# Mutating a minibinder against serine acetyltransferase

The site on this Bacillota serine acetyltransferase posed a mixed chemical problem. It combined an N-terminal strand, scattered hydrophobic side chains, glycine-containing loops, and several asparagines and aspartates, so a binder had to cover nonpolar surface without stranding polar groups. All structures here were computer models, and every effect on binding was predicted from them rather than measured.

Target sequence: MIFINYKDYINLEVYGSSKNFFQKLYARYFLPQTNAVFLIRTFQRYSAKKNKLANIVSKYYKLKLAKYYGIYIGQNTKIGIGLSLPHPNGIIFGDGVVIGNNVTIYQQVTFGVARREDSPAGKYPIIGDDCIFFAGAKVIGNIKIGSNVIVGANCVLNSNADDDSIYVGVPGKKIKK

Starting binder: QRLEEMSEKQLKRFVNKNFGFSDKVAKDFYKFLQRGVKKGGLSATELLNFMLKHFPGKQARKHFHAIFKLLQ

Predicted starting complex, target first:
Amino acid sequence: MIFINYKDYINLEVYGSSKNFFQKLYARYFLPQTNAVFLIRTFQRYSAKKNKLANIVSKYYKLKLAKYYGIYIGQNTKIGIGLSLPHPNGIIFGDGVVIGNNVTIYQQVTFGVARREDSPAGKYPIIGDDCIFFAGAKVIGNIKIGSNVIVGANCVLNSNADDDSIYVGVPGKKIKK
Amino acid sequence: QRLEEMSEKQLKRFVNKNFGFSDKVAKDFYKFLQRGVKKGGLSATELLNFMLKHFPGKQARKHFHAIFKLLQ
Repeated sequence: MIFINYKDYINLEVYGSSKNFFQKLYARYFLPQTNAVFLIRTFQRYSAKKNKLANIVSKYYKLKLAKYYGIYIGQNTKIGIGLSLPHPNGIIFGDGVVIGNNVTIYQQVTFGVARREDSPAGKYPIIGDDCIFFAGAKVIGNIKIGSNVIVGANCVLNSNADDDSIYVGVPGKKIKK
Repeated sequence: QRLEEMSEKQLKRFVNKNFGFSDKVAKDFYKFLQRGVKKGGLSATELLNFMLKHFPGKQARKHFHAIFKLLQ
């Protein structure tokens, strides 16, 4: 029933509720939190194309993400609609990571493998919808994180996480509200 | 049952209960969904624009995500 393409990502995640051309231009090029998302989605757009010129363009955007924001993302990283990066710095998206819709990710968050050899084996985290990852959270290994999960600041989450839960500490443990 | 398969009456009850839509907004939403069925689908931008027309920006985005999930 419902479909999504590059333009839909930009309208929701970059422009949001911008009301005029100038607000859209400002969000796309001058606001760090929306410019970073614009760069991510543009990298993904060109990375998905199967031609040499698009591949070169995708590498250019990948370099811009690294230079301007210290953001690293792989060509196979999957991120659902509604990505929010309030402080878009120092975020690592491992190549095999899958992230659902409406996810918020703060600065210095890492989604990665537990061991170097796990990268080729595709042993990356899979994250559901409506999650929030607070500053410095490390989400590591072949784990499944449910929907509506909050991962606290500097939490090292290396085991599965239940839906509708809050995880804190090192290692990450579920807490009661 | 999928949202696009509901009768107008069913849809009004559902969105009023789950999202607090007024009867006016629920009626407009039914028409919006039926246009999507007739043309073979809806874009995420079309759904977003519907929500922004009827709700403040933050609430519109909240409704968008909840309803997008139901329409997938």

The 72-residue binder met the site mainly through helices 3 and 4 and the loop before helix 3. Each step mutated the baseline, the best design up to that point.

## Step 1: L52R/R61K/H65F

Binder Leu52 had no steady contact, Arg61 grazed target Ser17, and His65 hydrogen-bonded to target Asn102. The mutant was a better predicted binder and became the baseline. Phe65 packed against target Leu12, Ile81, Gly82 and Asn102, Arg52 hydrogen-bonded to the target's Gly16 backbone, and Lys61 only brushed target Asn102. The broader nonpolar coverage plausibly helped, although no mutation was tested alone.

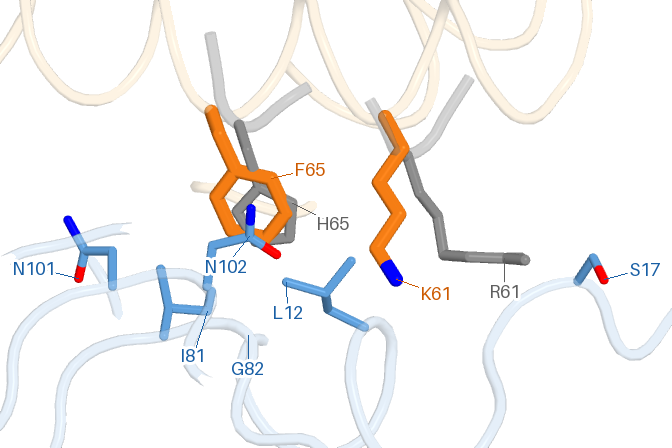
H65F and R61K near target Leu12, Ile81 and Asn102, with old side chains gray, new ones orange and target residues blue. In every panel, a dashed line is a polar contact in that particular model; the text counts only contacts that most of the models share.

## Step 2: E4Y/G41F/L42M

Binder Glu4 and Leu42 rested on target Met1, Leu42 also made backbone hydrogen bonds to target Met1 and Phe3, and Gly41 skimmed both. The modelled interface deteriorated. Tyr4 stayed on target Met1, Phe41 reached target Phe3, and Met42 shifted to target Ile2 with its backbone bonds intact. Binder Ala44 lost target Ile4, perhaps because the added bulk displaced the loop.

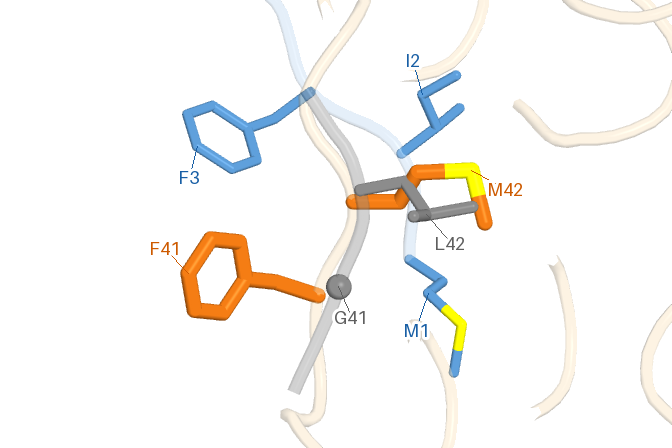
L42M and G41F beside target Met1, Ile2 and Phe3.

## Step 3: G41Q/F64I/K69L

Binder Gly41 lay at the edge of the target's N-terminal strand, Phe64 packed on target Leu12, and Lys69 formed a salt bridge with target Asp129. Predicted binding was far weaker, and the model found no reliable placement for the binder. Losing an aromatic contact and a charge pair together may have been responsible.

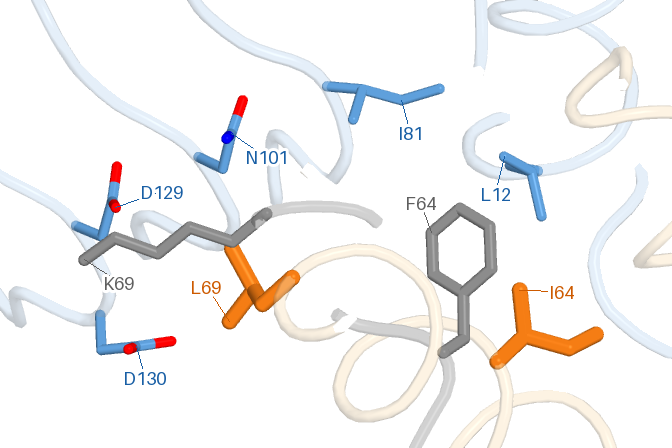
K69L and F64I with target Leu12, Asp129 and Asp130.

## Step 4: L48W/K61R

Binder Leu48, in helix 3, touched target Leu12, while Lys61, in helix 4, hardly reached target Asn102. This pair was predicted to bind more tightly and was carried forward. Trp48 kept target Leu12 and extended to Gly16, hydrogen-bonding to its backbone. The restored Arg61 bonded to target Gly82 and Asn102, and binder Arg52 reached the target's Ser18 backbone. An indole offers both a broad face and a hydrogen-bond donor, which probably suited this boundary between helix and loop.

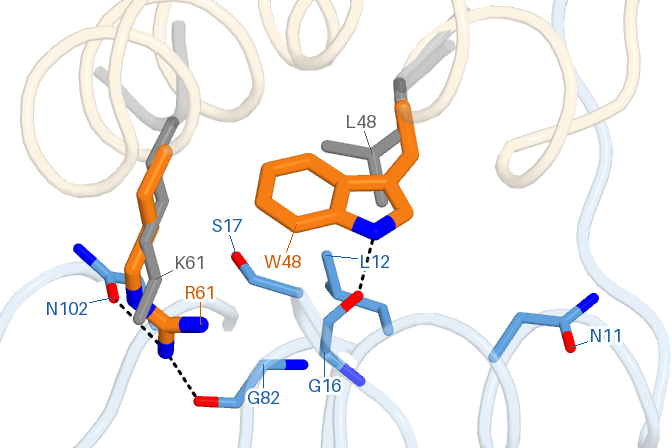
L48W and K61R among target Leu12, Gly16, Gly82 and Asn102.

## Step 5: L47I/F65S

Binder Leu47 lay on target Ile2, and Phe65 spanned target Leu12, Ile81, Gly82, Asn101 and Asn102. The result was a much poorer predicted binder. Ile47 retained its contact, but Ser65 kept only target Asn102 and added a hydrogen bond to target Asp130. That bond apparently could not replace the ring's packing.

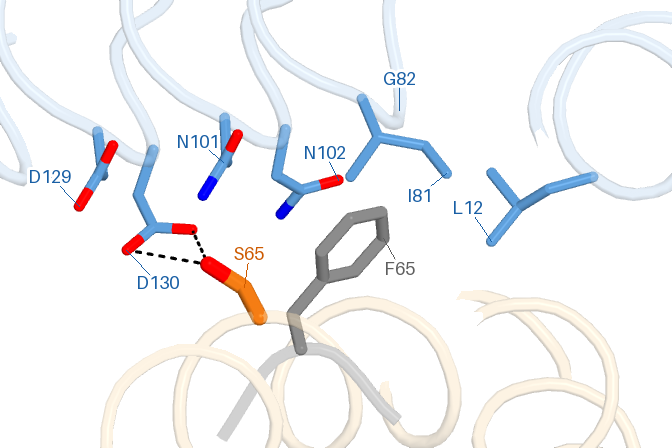
F65S facing target Leu12, Ile81, Asn102 and Asp130.

## Step 6: T45W/F64W

Binder Thr45, near the start of helix 3, hydrogen-bonded to target Asp8 and Asn11, and Phe64 touched target Leu12. The modelled interaction got much weaker. Both tryptophans found extra packing, but position 45 lost its side-chain hydrogen bonds, binder Trp48 left target Gly16, and binder Arg52 left target Ser18. The larger rings may have pushed helix 3 out of position.

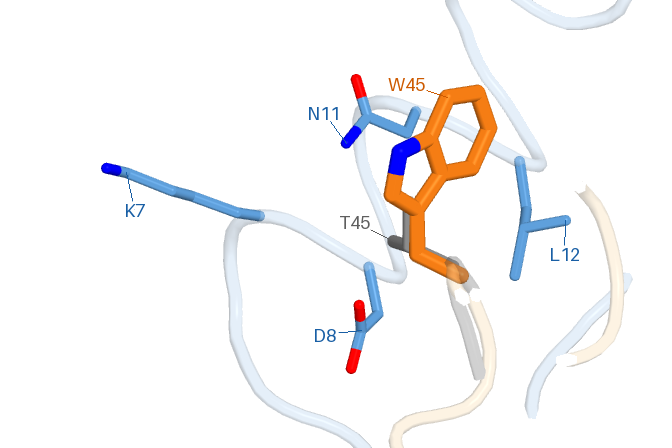
T45W beside target Asp8, Asn11 and Leu12.

## Step 7: T45Y/F68R

These mutations replaced the binder's Thr45, partner to target Asp8 and Asn11, and its Phe68, which covered target Ile2, Ile4 and Ile81. The design was predicted to bind far worse, and no trustworthy complex emerged. Bulk at a close polar contact and charge among isoleucines were both plausible causes.

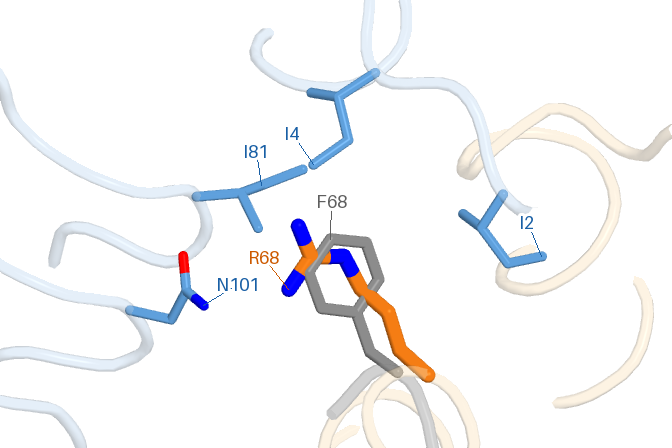
F68R with target Ile2, Ile4 and Ile81.

## Step 8: V37N/F68L

Binder Val37, in helix 2, only grazed target Met1, while Phe68 sat against the three target isoleucines. Predicted binding was essentially unchanged, so the baseline stayed. Asn37 remained peripheral and Leu68 touched only target Ile2, suggesting that the ring's full reach was dispensable.

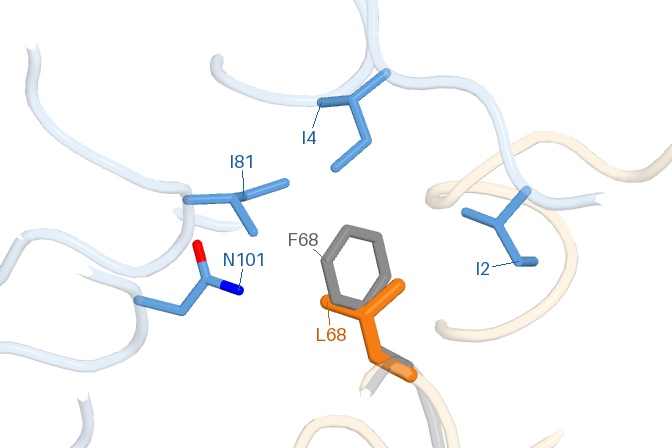
F68L near target Ile2, Ile4 and Ile81.

## Step 9: E4Q/L42P/L47R

Binder Glu4, Leu42 and Leu47 all met the target's N-terminal strand, Leu42 through backbone hydrogen bonds as well as packing. The modelled interface deteriorated sharply. The binder adopted a different pose in which none of the new residues held a steady contact. Proline lacks a backbone NH for strand pairing, and arginine was probably a poor neighbor for target Ile2.

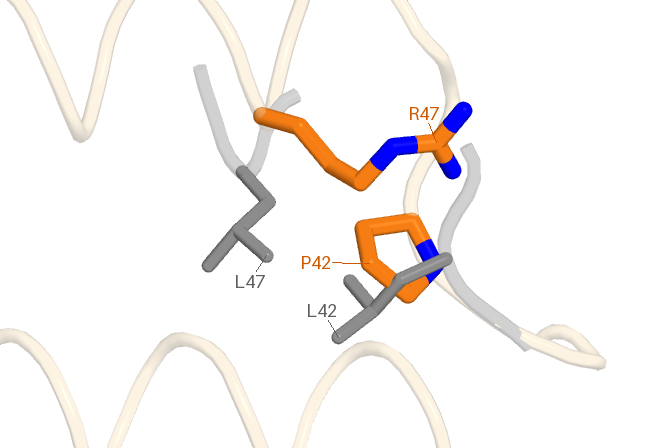
L42P and L47R, with the old binder overlaid on the new pose and no target residues drawn.

## Step 10: G41S/R52L/R61K

Binder Gly41 skimmed target Met1 and Phe3, Arg52 bonded to target Ser18, and Arg61 bonded to target Gly82 and Asn102. The mutant was predicted to bind about as well and was not adopted. Ser41 packed on target Phe3 and Leu52 on target Ser17, while Lys61 made little contact. The arginines' hydrogen bonds seemed replaceable, hinting that other mutations had driven the earlier gains.

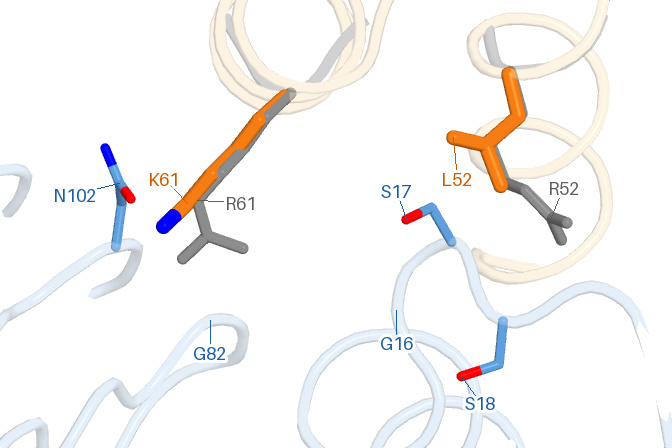
R52L and R61K near target Ser17, Ser18, Gly82 and Asn102.

## Step 11: E4D/R61W

Binder Glu4 touched target Met1, and Arg61 bridged target Gly82 and Asn102. The modelled interaction held roughly steady, leaving the baseline in place. Asp4 kept its contact, and Trp61 packed on target Leu12 as binder Phe65 lost it, possibly an even trade.

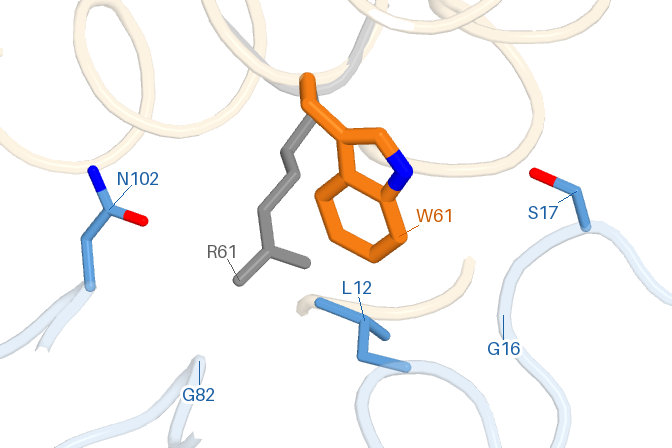
R61W with target Leu12, Gly82 and Asn102.

## Step 12: R52L/K58P/F68H

Binder Arg52 reached the target's Ser18 backbone, Lys58 had no lasting contact, and Phe68 covered the isoleucine cluster. This was a comparable predicted binder, and it was not kept. Leu52 settled on target Ser17, Pro58 stayed clear of the target, and His68 retained only target Ile2. Position 68 again appeared to accept a smaller, largely neutral residue.

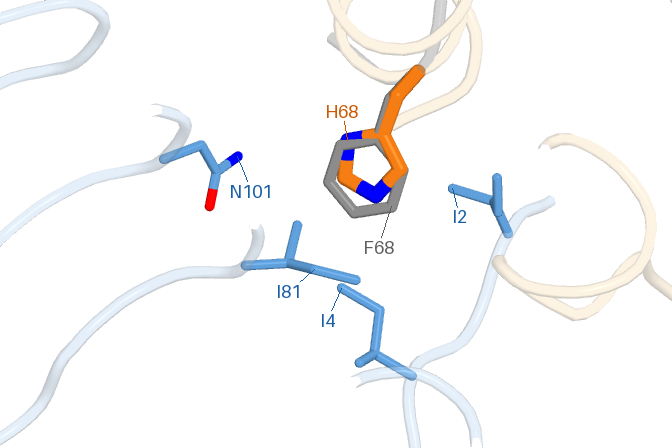
F68H beside target Ile2, Ile4 and Ile81.

## Step 13: E4T/L42A/F65I

Binder Glu4 and Leu42 packed on target Met1, and Phe65 stretched from target Leu12 to Asn102. The mutant was predicted to bind much more weakly. Thr4 kept its contact and Ala42 only its backbone bonds, while Ile65 touched just target Asn102. Together with Ser65, this suggested that position 65 needed a ring's reach and not merely hydrophobicity.

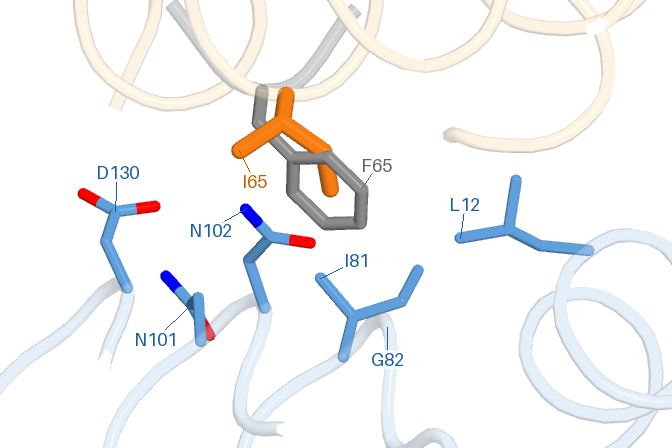
F65I facing target Leu12, Ile81, Gly82 and Asn102.

## Step 14: F32L/T45S

Binder Phe32, in helix 2, made no steady target contact, and Thr45 hydrogen-bonded to target Asp8 and Asn11 while also packing on the latter. The modelled interface improved, and this design became the baseline. Ser45 preserved the hydrogen bonds, while binder Trp48 gained packing on target Asn11 and binder Asn49 a hydrogen bond to it. Removing a methyl group may have let helix 3 settle closer, though Leu32, still off the interface, could have contributed indirectly.

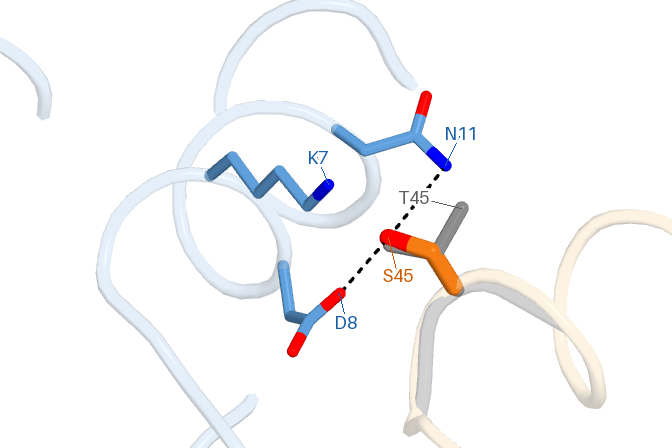
T45S beside target Lys7, Asp8 and Asn11.

## Step 15: S43R/N49D/F64W

Binder Ser43 rested on target Phe3, Asn49 bonded to target Asn11, and Phe64 touched target Leu12. The combination was a far poorer predicted binder. Arg43 gained a salt bridge with target Asp8 and a hydrogen bond to target Asn5, and Trp64 added target Ile81, but Asp49 nearly lost target Asn11. These contacts did not readily explain so large a drop, though Trp64 had also featured in step 6.

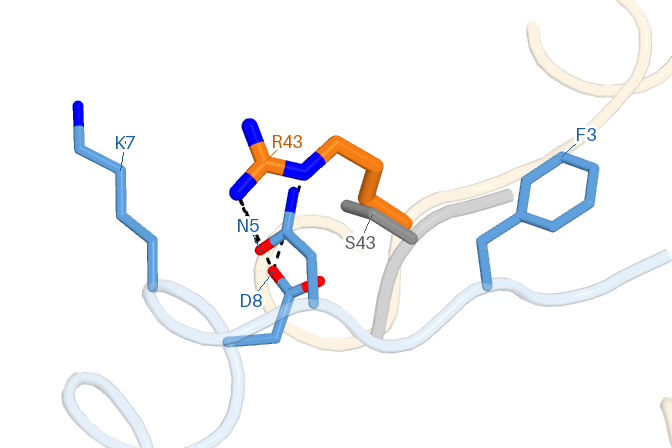
S43R near target Phe3, Asn5 and Asp8.

## Step 16: S43T/N49D/F68R

Binder Ser43 contacted target Phe3, Asn49 held target Asn11, and Phe68 lay on the isoleucines. The design was predicted to bind worse. Asp49 kept the hydrogen bond, but Thr43 and Arg68 made only glancing contacts, and binder Arg52 approached the like-charged target Lys24. Since leucine and histidine had been tolerated at 68, arginine's charge or length was a likely liability.

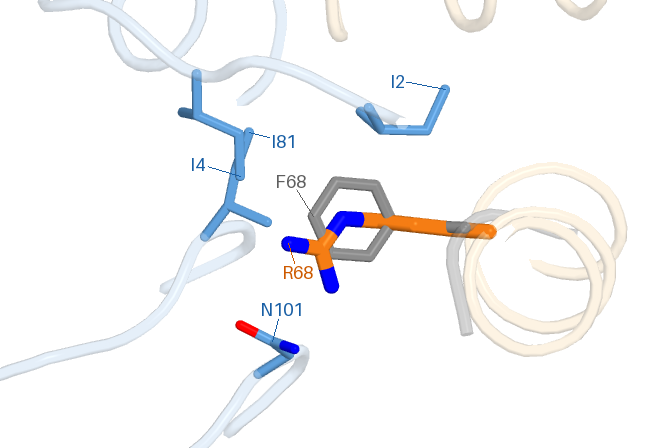
F68R with target Ile2, Ile4, Ile81 and Asn101.

## Step 17: L42F/N49P/Q72R

Binder Leu42 paired with the target's N-terminal backbone, Asn49 bonded to target Asn11, and Gln72 brushed target Ile2 and Asn101. The modelled interaction became much weaker. Phe42 added packing on target Met1 and Ile2, and Arg72 stayed marginal. Pro49 made no steady contact, and binder Ser45 and Trp48 lost their bonds to target Asn11 and Gly16, respectively, consistent with proline distorting helix 3.

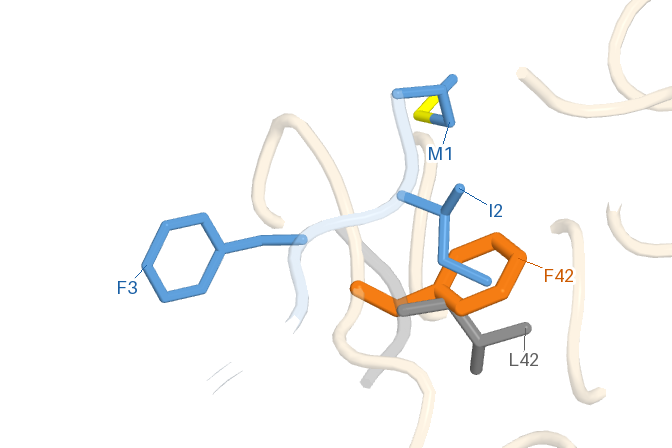
L42F beside target Met1, Ile2 and Phe3.

## Step 18: L42K/W48A/F65P

Binder Leu42 supplied strand pairing, while Trp48 and Phe65 both packed on target Leu12 and reached neighboring loops. The mutant was predicted to bind far more weakly, with no dependable binding pose. Removing both rings and placing proline within helix 4 probably dismantled the center of the interface.

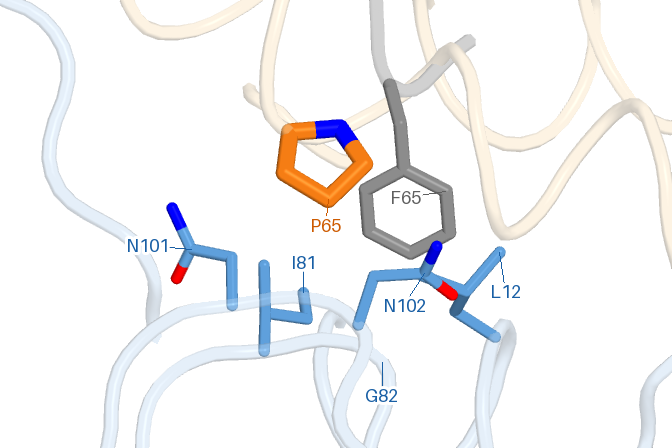
F65P with target Leu12, Ile81, Gly82 and Asn102.

## The final design

The best design came from step 14 and differed from the start by F32L/T45S/L48W/L52R/H65F. It was a far better predicted binder than the starting sequence, with a confidently modelled interface.

Final binder: QRLEEMSEKQLKRFVNKNFGFSDKVAKDFYKLLQRGVKKGGLSASELWNFMRKHFPGKQARKHFFAIFKLLQ

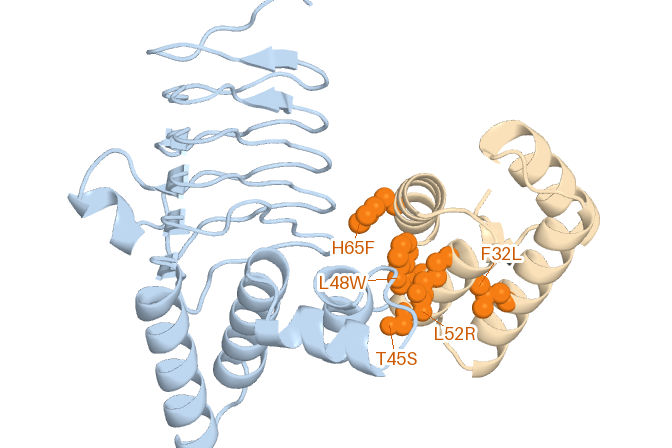
The final complex, with the target pale blue, the binder pale orange and side chains differing from the start as orange spheres.

## What this target wants

The predictions favored aromatic coverage around target Leu12: binder Trp48 reaching the target's Gly16 backbone, Phe65 spanning to target Ile81 and Asn102, and Phe64 alongside. They also favored a small hydroxyl residue at binder position 45 for target Asp8 and Asn11, supported by Asn49. Binder Leu42 and Ala44 paired with the backbone of the target's N-terminal strand, Leu47 and Leu71 covered target Ile2, and Lys69 offered a positive charge to target Asp129 or Asp130.

Binder positions 52 and 61 appeared flexible, and 68 accepted phenylalanine, leucine or histidine. The predictions disfavored designs with large aromatics at 45, replacements for Phe64 or Phe65, arginine at 47 or 68, or proline at 42, 49 or 65. Because mutations always came in groups, these preferences remained inferences.